The target is a GGDEF domain-containing protein from Megasphaera elsdenii.

Target sequence: MGRRSGCLQIISSELKGSSAQNDPLTGLLGIRLFFRKALMVARRENPKGRLSLYCPTYFNLTNFRLYNSLHGLAAGDHCLKYIASVLQQSFPDALISHLSADGFAVLAMKKDLFQTIEVVCSRVNAYINNSNIVLKAGVCLVEEDDIYIVRHTFDMAKIACDT

Starting minibinder sequence: SRRIPLGFDANGLVPEVAVNGELVPLPDEIVKLKAAIADADDDDDDKKKSKKLRKKQRKALKKFIKALQ

Folding the sequences together gives this model.
Amino acid sequence: MGRRSGCLQIISSELKGSSAQNDPLTGLLGIRLFFRKALMVARRENPKGRLSLYCPTYFNLTNFRLYNSLHGLAAGDHCLKYIASVLQQSFPDALISHLSADGFAVLAMKKDLFQTIEVVCSRVNAYINNSNIVLKAGVCLVEEDDIYIVRHTFDMAKIACDT
Amino acid sequence: SRRIPLGFDANGLVPEVAVNGELVPLPDEIVKLKAAIADADDDDDDKKKSKKLRKKQRKALKKFIKALQ
């Protein structure tokens, strides 16, 4: 029996525990709805040879428990809502999800992606203003059409985020 | 591999990438371009330069990914 990677196990567990709905805190897609919609995009774009125009992206707020300890749970919720709003402003045409307490997924287009990620992280980190609590990101960069698995590419992005 | 996991931290693009469970440094060209892009982004008159540098970095990443195959 092969051991599942930590990222695959985390995503699988969350899928089992949720329904196809939006995240009530942030209004972003819930995990099941996000991956359902991501699969629909992959099925639409793959026959056109356009799947490689997309880049699975993951954001994680390090030490979110410390933030809550310092500022309280209500402030923590406001921080997550702020991150969600920055993501929506920065990725107006992307699928965006709040996957877990401190993790967000984005199915983004490659165009200007690195610059957009830098802007998102800079804005959120300035809001938090604590060098021990930072928003980090990971991407799975694909340079040729890869008709393979959307979930695996988000696992790679999450691993790169070093959560 | 045709896929590469890239990280971003408080300092921007992380200069290492995990390949088959091992950390491999990004080529110096990509890292040098990161610094040049940061300098160009600080100067409004250098918007065209920043765009050109980002295009060059994307090309270098494509070459690096291809070489890993």

All structures and binding effects described here are predicted by computation, not measured.

## Mutant 1

Problem: What does I65->L, in the binder's second helix, do to the starting design?

Solution: Predicted affinity decreases sharply. I65 rests against the target's L141 and E143, whereas the mutant has no reliably modelled binding mode. Leucine is just as large and also hydrophobic, so side-chain shape may matter here. The starting design remains the parent sequence, the best so far and the basis for the next change.

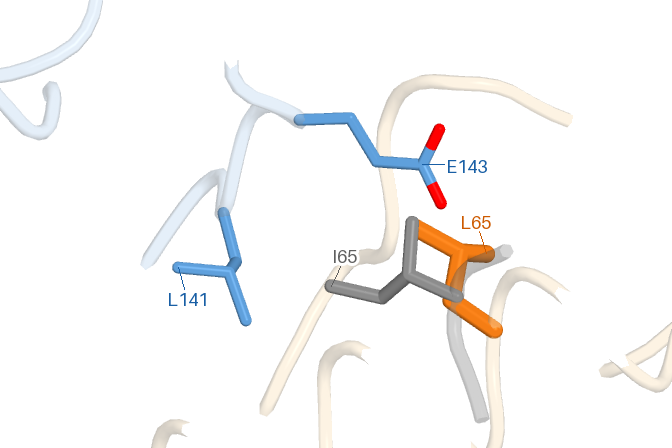
I65->L beside target L141 and E143, with the old side chain gray, the new one orange and target residues blue. Throughout, dashed lines are the polar contacts of just the one model drawn; the text counts only contacts that most of the models share.

## Mutant 2

Problem: How does the binder fare with P5->V and F8->L, both in its first strand?

Solution: The pair decreases predicted affinity and is dropped. V5 keeps proline's contact with target M156 and adds C140 and A160. L8 retains the backbone hydrogen bond to target A137 and still meets F114, I117 and V139, but no longer packs against A137. Leucine may fill this hydrophobic patch less well, though the two changes are not separated here.

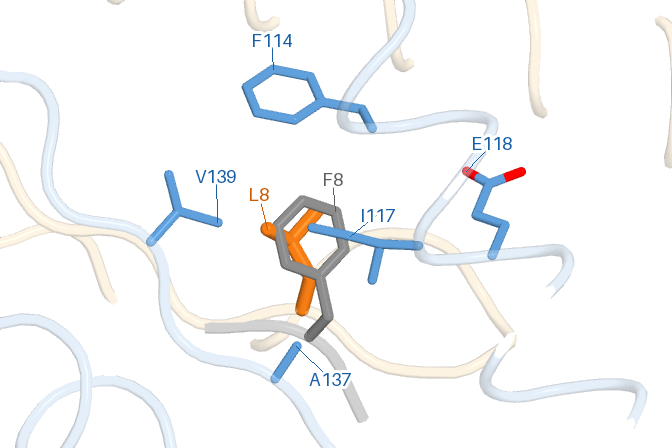
F8->L with target F114, I117, E118, A137 and V139.

## Mutant 3

Problem: What follows from L6->V and G7->A, neighbours in the binder's first strand?

Solution: A large decrease in predicted affinity follows. In the parent sequence, which stays, L6 lies against target F114, V139 and L141, while G7 only grazes A137, G138 and A160. The mutant cannot be placed with confidence. Valine may be too short to replace leucine, but either change could be responsible.

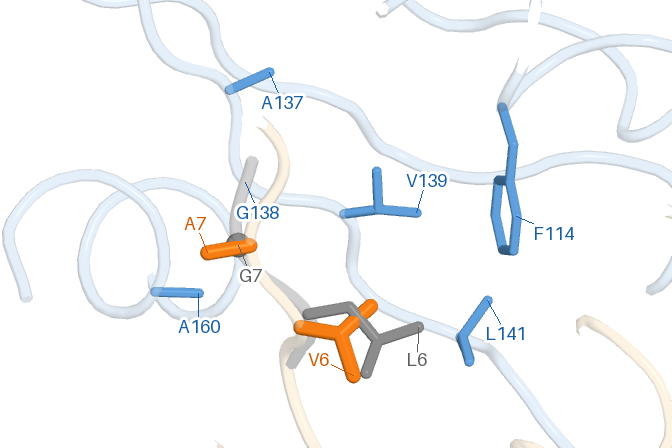
L6->V and G7->A with target F114, A137, G138, V139, L141 and A160.

## Mutant 4

Problem: N11->R puts a positive charge in a binder loop. What happens?

Solution: Predicted affinity decreases steeply, and N11 stays. That residue has no lasting contact with the target, and the mutant yields no dependable complex, so contacts do not explain the loss.

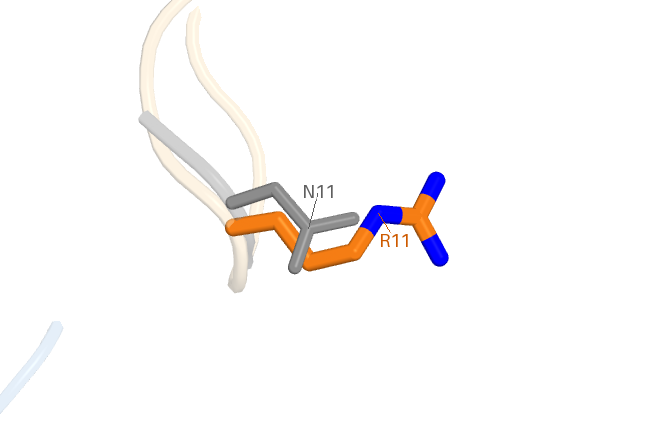
N11->R, with no target residue near enough to draw.

## Mutant 5

Problem: What is the effect of L6->I in the binder's first strand together with I65->V in its second helix?

Solution: Together they greatly decrease predicted affinity, and neither is kept. Both original residues touch target L141, with L6 also reaching F114 and V139, and I65 reaching E143. The mutant's placement is uncertain. Since both changes preserve hydrophobic character, a poorer fit around target L141 is one possible cause.

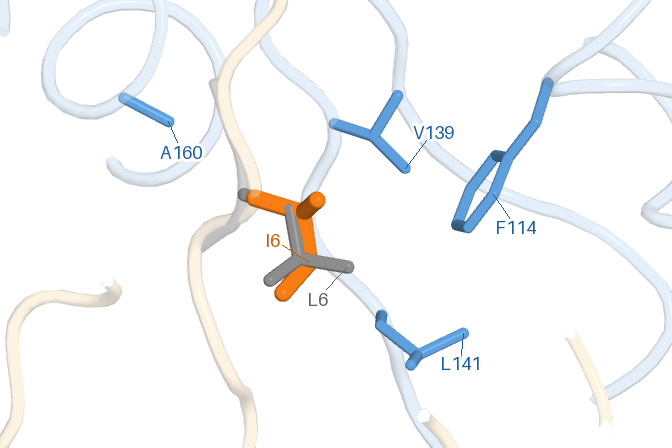
L6->I with target F114, V139, L141 and A160.

## Mutant 6

Problem: D9->W swaps a small acidic residue in a binder loop for a large aromatic one. How does the design respond?

Solution: Its predicted affinity decreases sharply, so the parent sequence stands. D9 only brushes target K136, and no trustworthy arrangement emerges for W9. Losing a negative charge near that lysine or adding bulk to the loop might hurt, but such a faint contact is weak evidence.

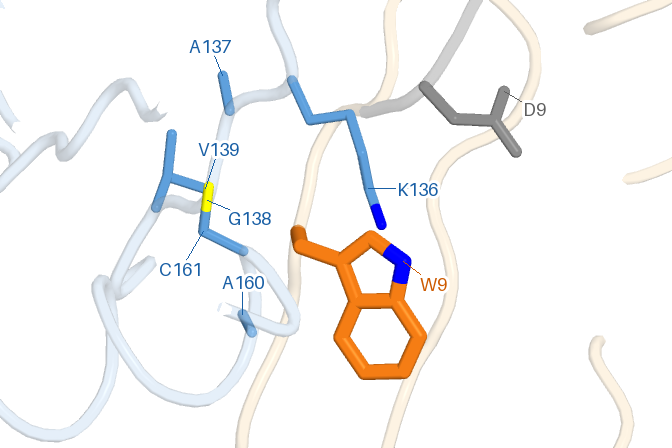
D9->W laid onto the pose of the parent sequence, with target K136, A137, G138, V139, A160 and C161.

## Mutant 7

Problem: What does E16->G do in the binder's second strand?

Solution: It causes a large decrease in predicted affinity and is set aside. E16 makes no persistent target contact and the mutant has no reliable position, so the interface offers no explanation.

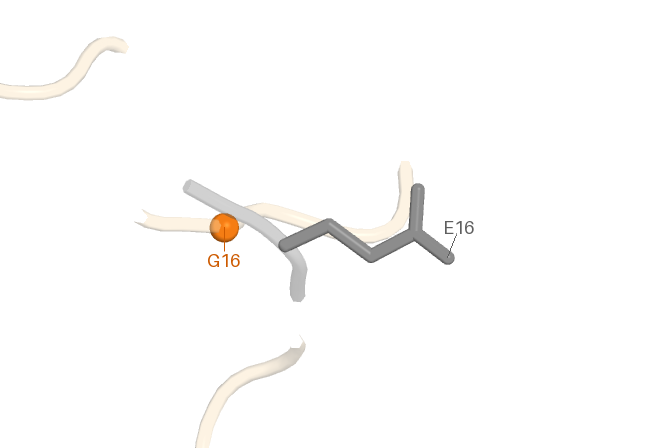
E16->G laid onto the pose of the parent sequence, with no target residue close enough to show.

## Mutant 8

Problem: What comes of pairing I4->F in the binder's first strand with R54->E in its second helix?

Solution: Predicted affinity decreases greatly, and both changes are discarded. I4 packs against target L141 and hydrogen-bonds to its backbone, while R54 touches target Q115 and forms a salt bridge with E118. No convincing complex is found for the mutant. Glutamate would plausibly repel E118, although the bulkier F4 may also contribute.

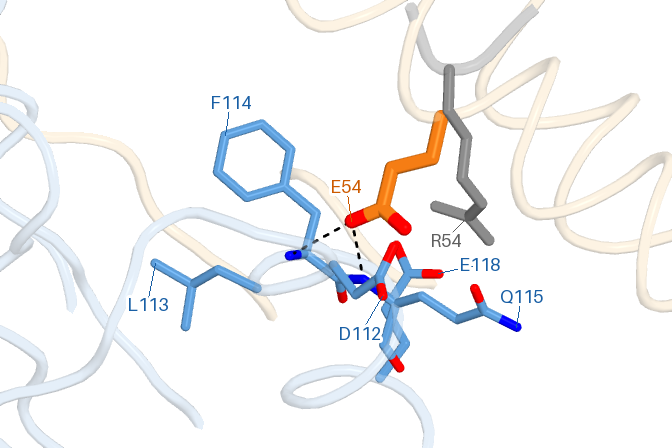
R54->E with target D112, L113, F114, Q115 and E118.

## Mutant 9

Problem: What happens when P5->V and G7->A in the binder's first strand are combined with E16->G in its second?

Solution: Predicted affinity increases, and this mutant becomes the parent sequence. V5 touches target C140 as well as M156, and the new methyl group of A7 settles against target A160. G16, like E16, has no stable target contact. The binder also shifts: its A10 gains a backbone hydrogen bond to target N125 and contact with V134, and its R58 reaches target F114. Among the losses is the salt bridge from binder R2 to target E144.

Fuller hydrophobic packing along the strand may explain the gain. Yet each change has already appeared in a losing mutant, so the benefit seems to depend on the combination.

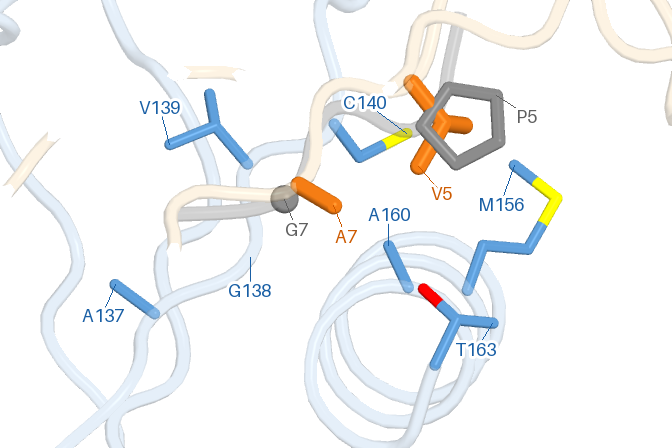
P5->V and G7->A with target A137, G138, V139, C140, M156, A160 and T163.

## Mutant 10

Problem: How do L6->M and F8->W in the binder's first strand, plus R54->M in its second helix, affect the design?

Solution: They decrease predicted affinity steeply, and none is retained. L6 and F8 together cover target F114, I117, A137, V139 and L141, and R54 pairs with target E118. How the mutant would sit is unclear. Methionine cannot form that salt bridge and tryptophan may crowd the patch, but no single cause is isolated.

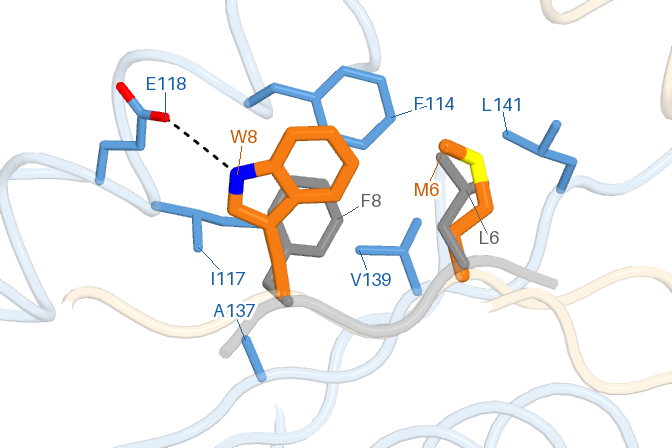
F8->W and L6->M with target F114, I117, E118, A137, V139 and L141.

## Mutant 11

Problem: What results from S1->D and R2->V in the binder's opening loop, along with L6->V in its first strand?

Solution: The result is a large decrease in predicted affinity, leaving the parent sequence in place. The first two binder positions have little contact with the target before or after. V6 keeps the backbone hydrogen bond to target V139 and the contact with F114, but loses L141. This suggests that leucine's reach matters, though the added negative charge near target E143 could also play a part.

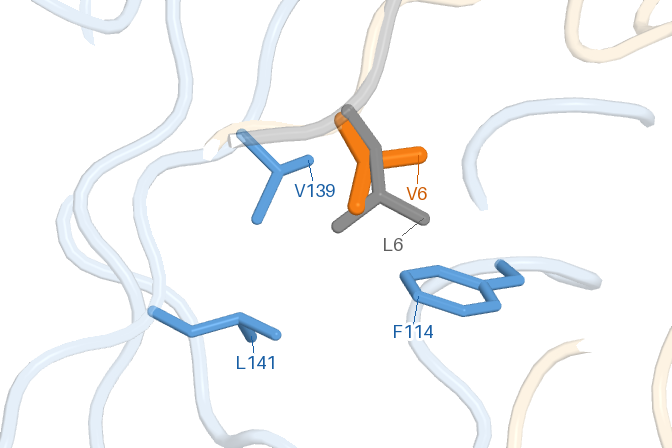
L6->V with target F114, V139 and L141.

## Mutant 12

Problem: How does the binder respond to F8->P in its first strand and N11->G in the following loop?

Solution: Predicted affinity decreases sharply, and the pair is rejected. F8 nestles among target F114, I117, A137 and V139 and hydrogen-bonds to the A137 backbone; the mutant has no dependable binding mode. Proline lacks both the aromatic ring and a backbone NH, so it probably disrupts packing and strand pairing. The share due to G11 is unknown.

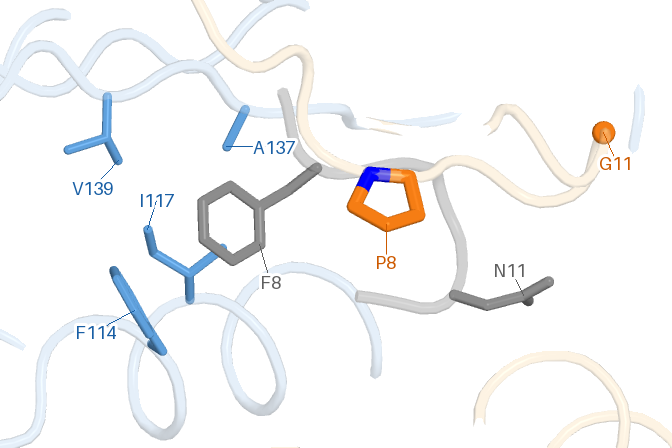
F8->P and N11->G laid onto the pose of the parent sequence, with target F114, I117, A137 and V139.

## Mutant 13

Problem: What does F8->L, in the binder's first strand, do on its own?

Solution: Alone, it greatly decreases predicted affinity, so F8 stays. L8 still touches target F114 and I117 and keeps the backbone bond to A137, but its packing against A137 and V139 is gone. Despite some new contacts nearby, binder V5, A7 and A10 lose their links to target C140, A160 and N125, respectively. The phenyl ring appears both to fill its own patch and to help seat the strand.

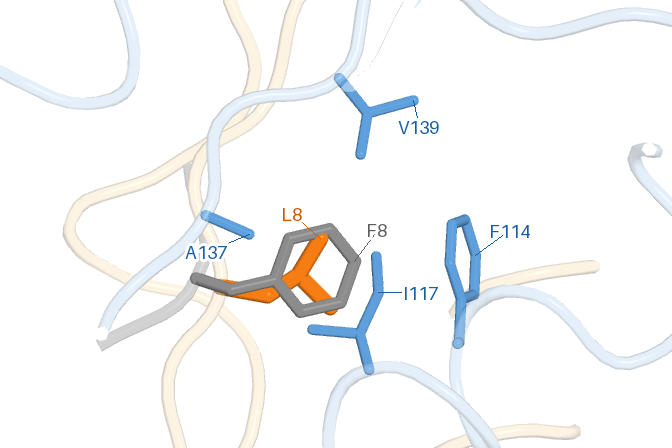
F8->L with target F114, I117, A137 and V139.

## Mutant 14

Problem: What if F8->L comes with R3->P in the binder's opening loop?

Solution: Again there is a large decrease in predicted affinity, and the parent sequence is unchanged. P3 preserves arginine's contacts with target C140 and M156. L8 reaches target V139 this time but still lacks the packing against A137, a loss shared by every mutant with leucine here. Binder A7 also parts from target A160, and binder A10 trades target N125 and V134 for C121 and S122.

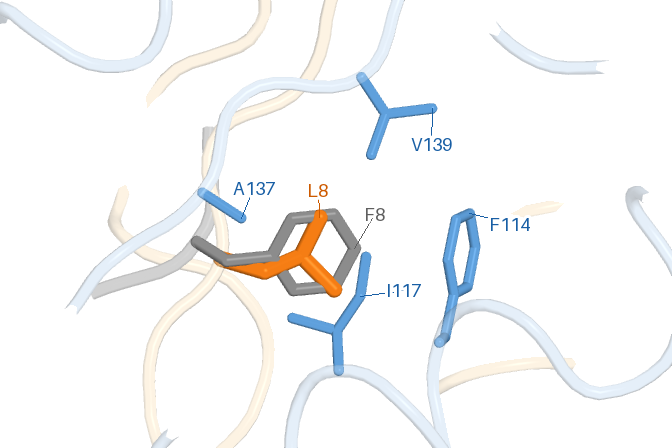
F8->L among target F114, I117, A137 and V139.

## Mutant 15

Problem: What is the effect of A10->G in a binder loop together with A18->L in the second strand?

Solution: The pair increases predicted affinity, and both changes enter the parent sequence. G10 gives up alanine's contact with target V134 but holds the backbone hydrogen bond to N125. L18 reaches target A160, whereas A18 has no lasting contact, and binder R3 gains a hydrogen bond to the backbone of target L141. Extra hydrophobic contact or a more flexible loop could account for the gain.

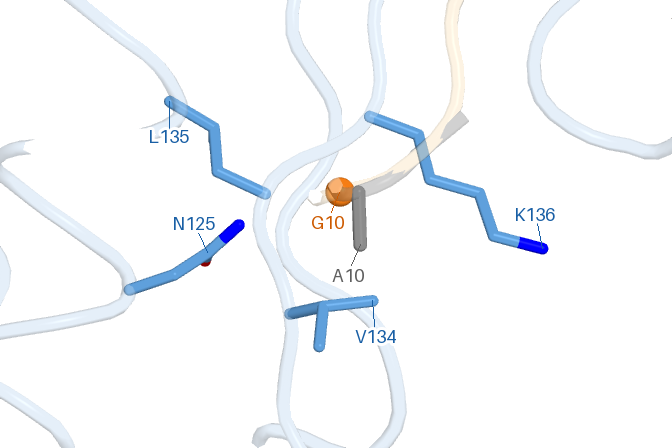
A10->G with target N125, V134, L135 and K136.

## Mutant 16

Problem: What does P15->S do in the binder's second strand?

Solution: Predicted affinity increases, and the change is kept. Neither proline nor serine contacts the target consistently here. Elsewhere, binder L13 gains contact with target E118 and binder I65 with target L141, while binder L18 leaves target A160. The effect is presumably indirect, perhaps because removing proline lets the strand relax.

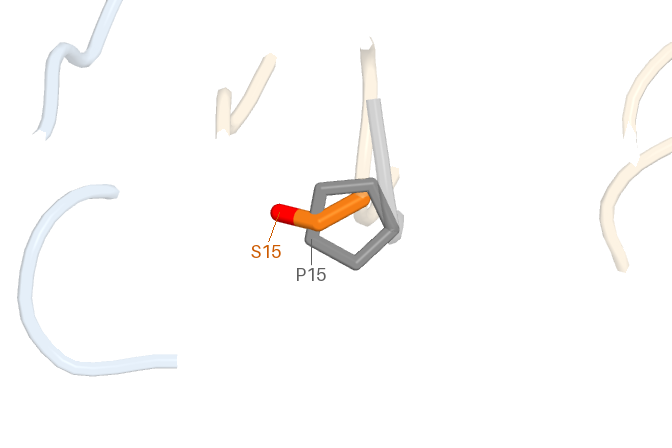
P15->S, with no target residue within drawing range.

## What the target wants

The best design overall is mutant 16, which carries P5->V, G7->A, A10->G, P15->S, E16->G and A18->L. Its predicted affinity is far higher than that of the starting design, and its interface is modelled with confidence.

Final sequence: SRRIVLAFDGNGLVSGVLVNGELVPLPDEIVKLKAAIADADDDDDDKKKSKKLRKKQRKALKKFIKALQ

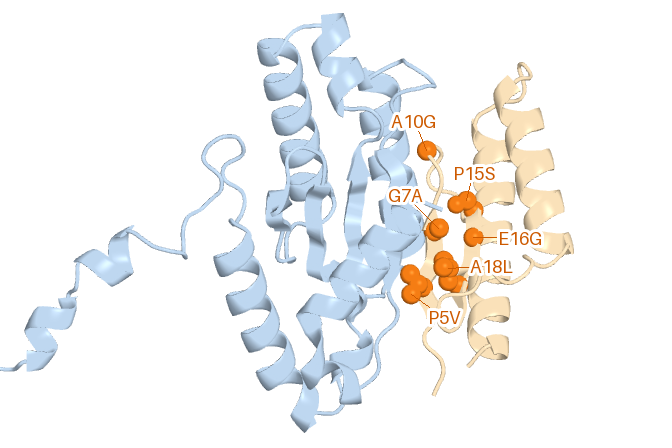
The whole final complex, with the target pale blue, the binder pale orange and side chains that differ from the start as orange spheres.

The predictions favor a binder strand whose positions 4, 6 and 8 pair, backbone to backbone, with target L141, V139 and A137. On one face, I4, L6 and F8 cover the hydrophobic surface around target F114, with phenylalanine at position 8 the best-supported choice. On the other, the small nonpolar V5 and A7 meet target C140, M156 and A160, although their benefit appears only together and alongside E16->G.

Around that strand, the favored design uses R3 for a salt bridge to target D146, and R54 and R58 for salt bridges to target E118. Its L61 and I65 add hydrophobic cover over target F114, with I65 also on L141. The binder's G10 backbone bonds to target N125, its L18 rests on target T163, and serine is preferred to proline at position 15.

The predictions argue against leucine at binder position 8 or 65, and against D9->W and N11->R despite their marginal place in the interface. On the weaker evidence of combined changes, they also favor keeping L6 and R54 and avoiding proline or tryptophan at position 8.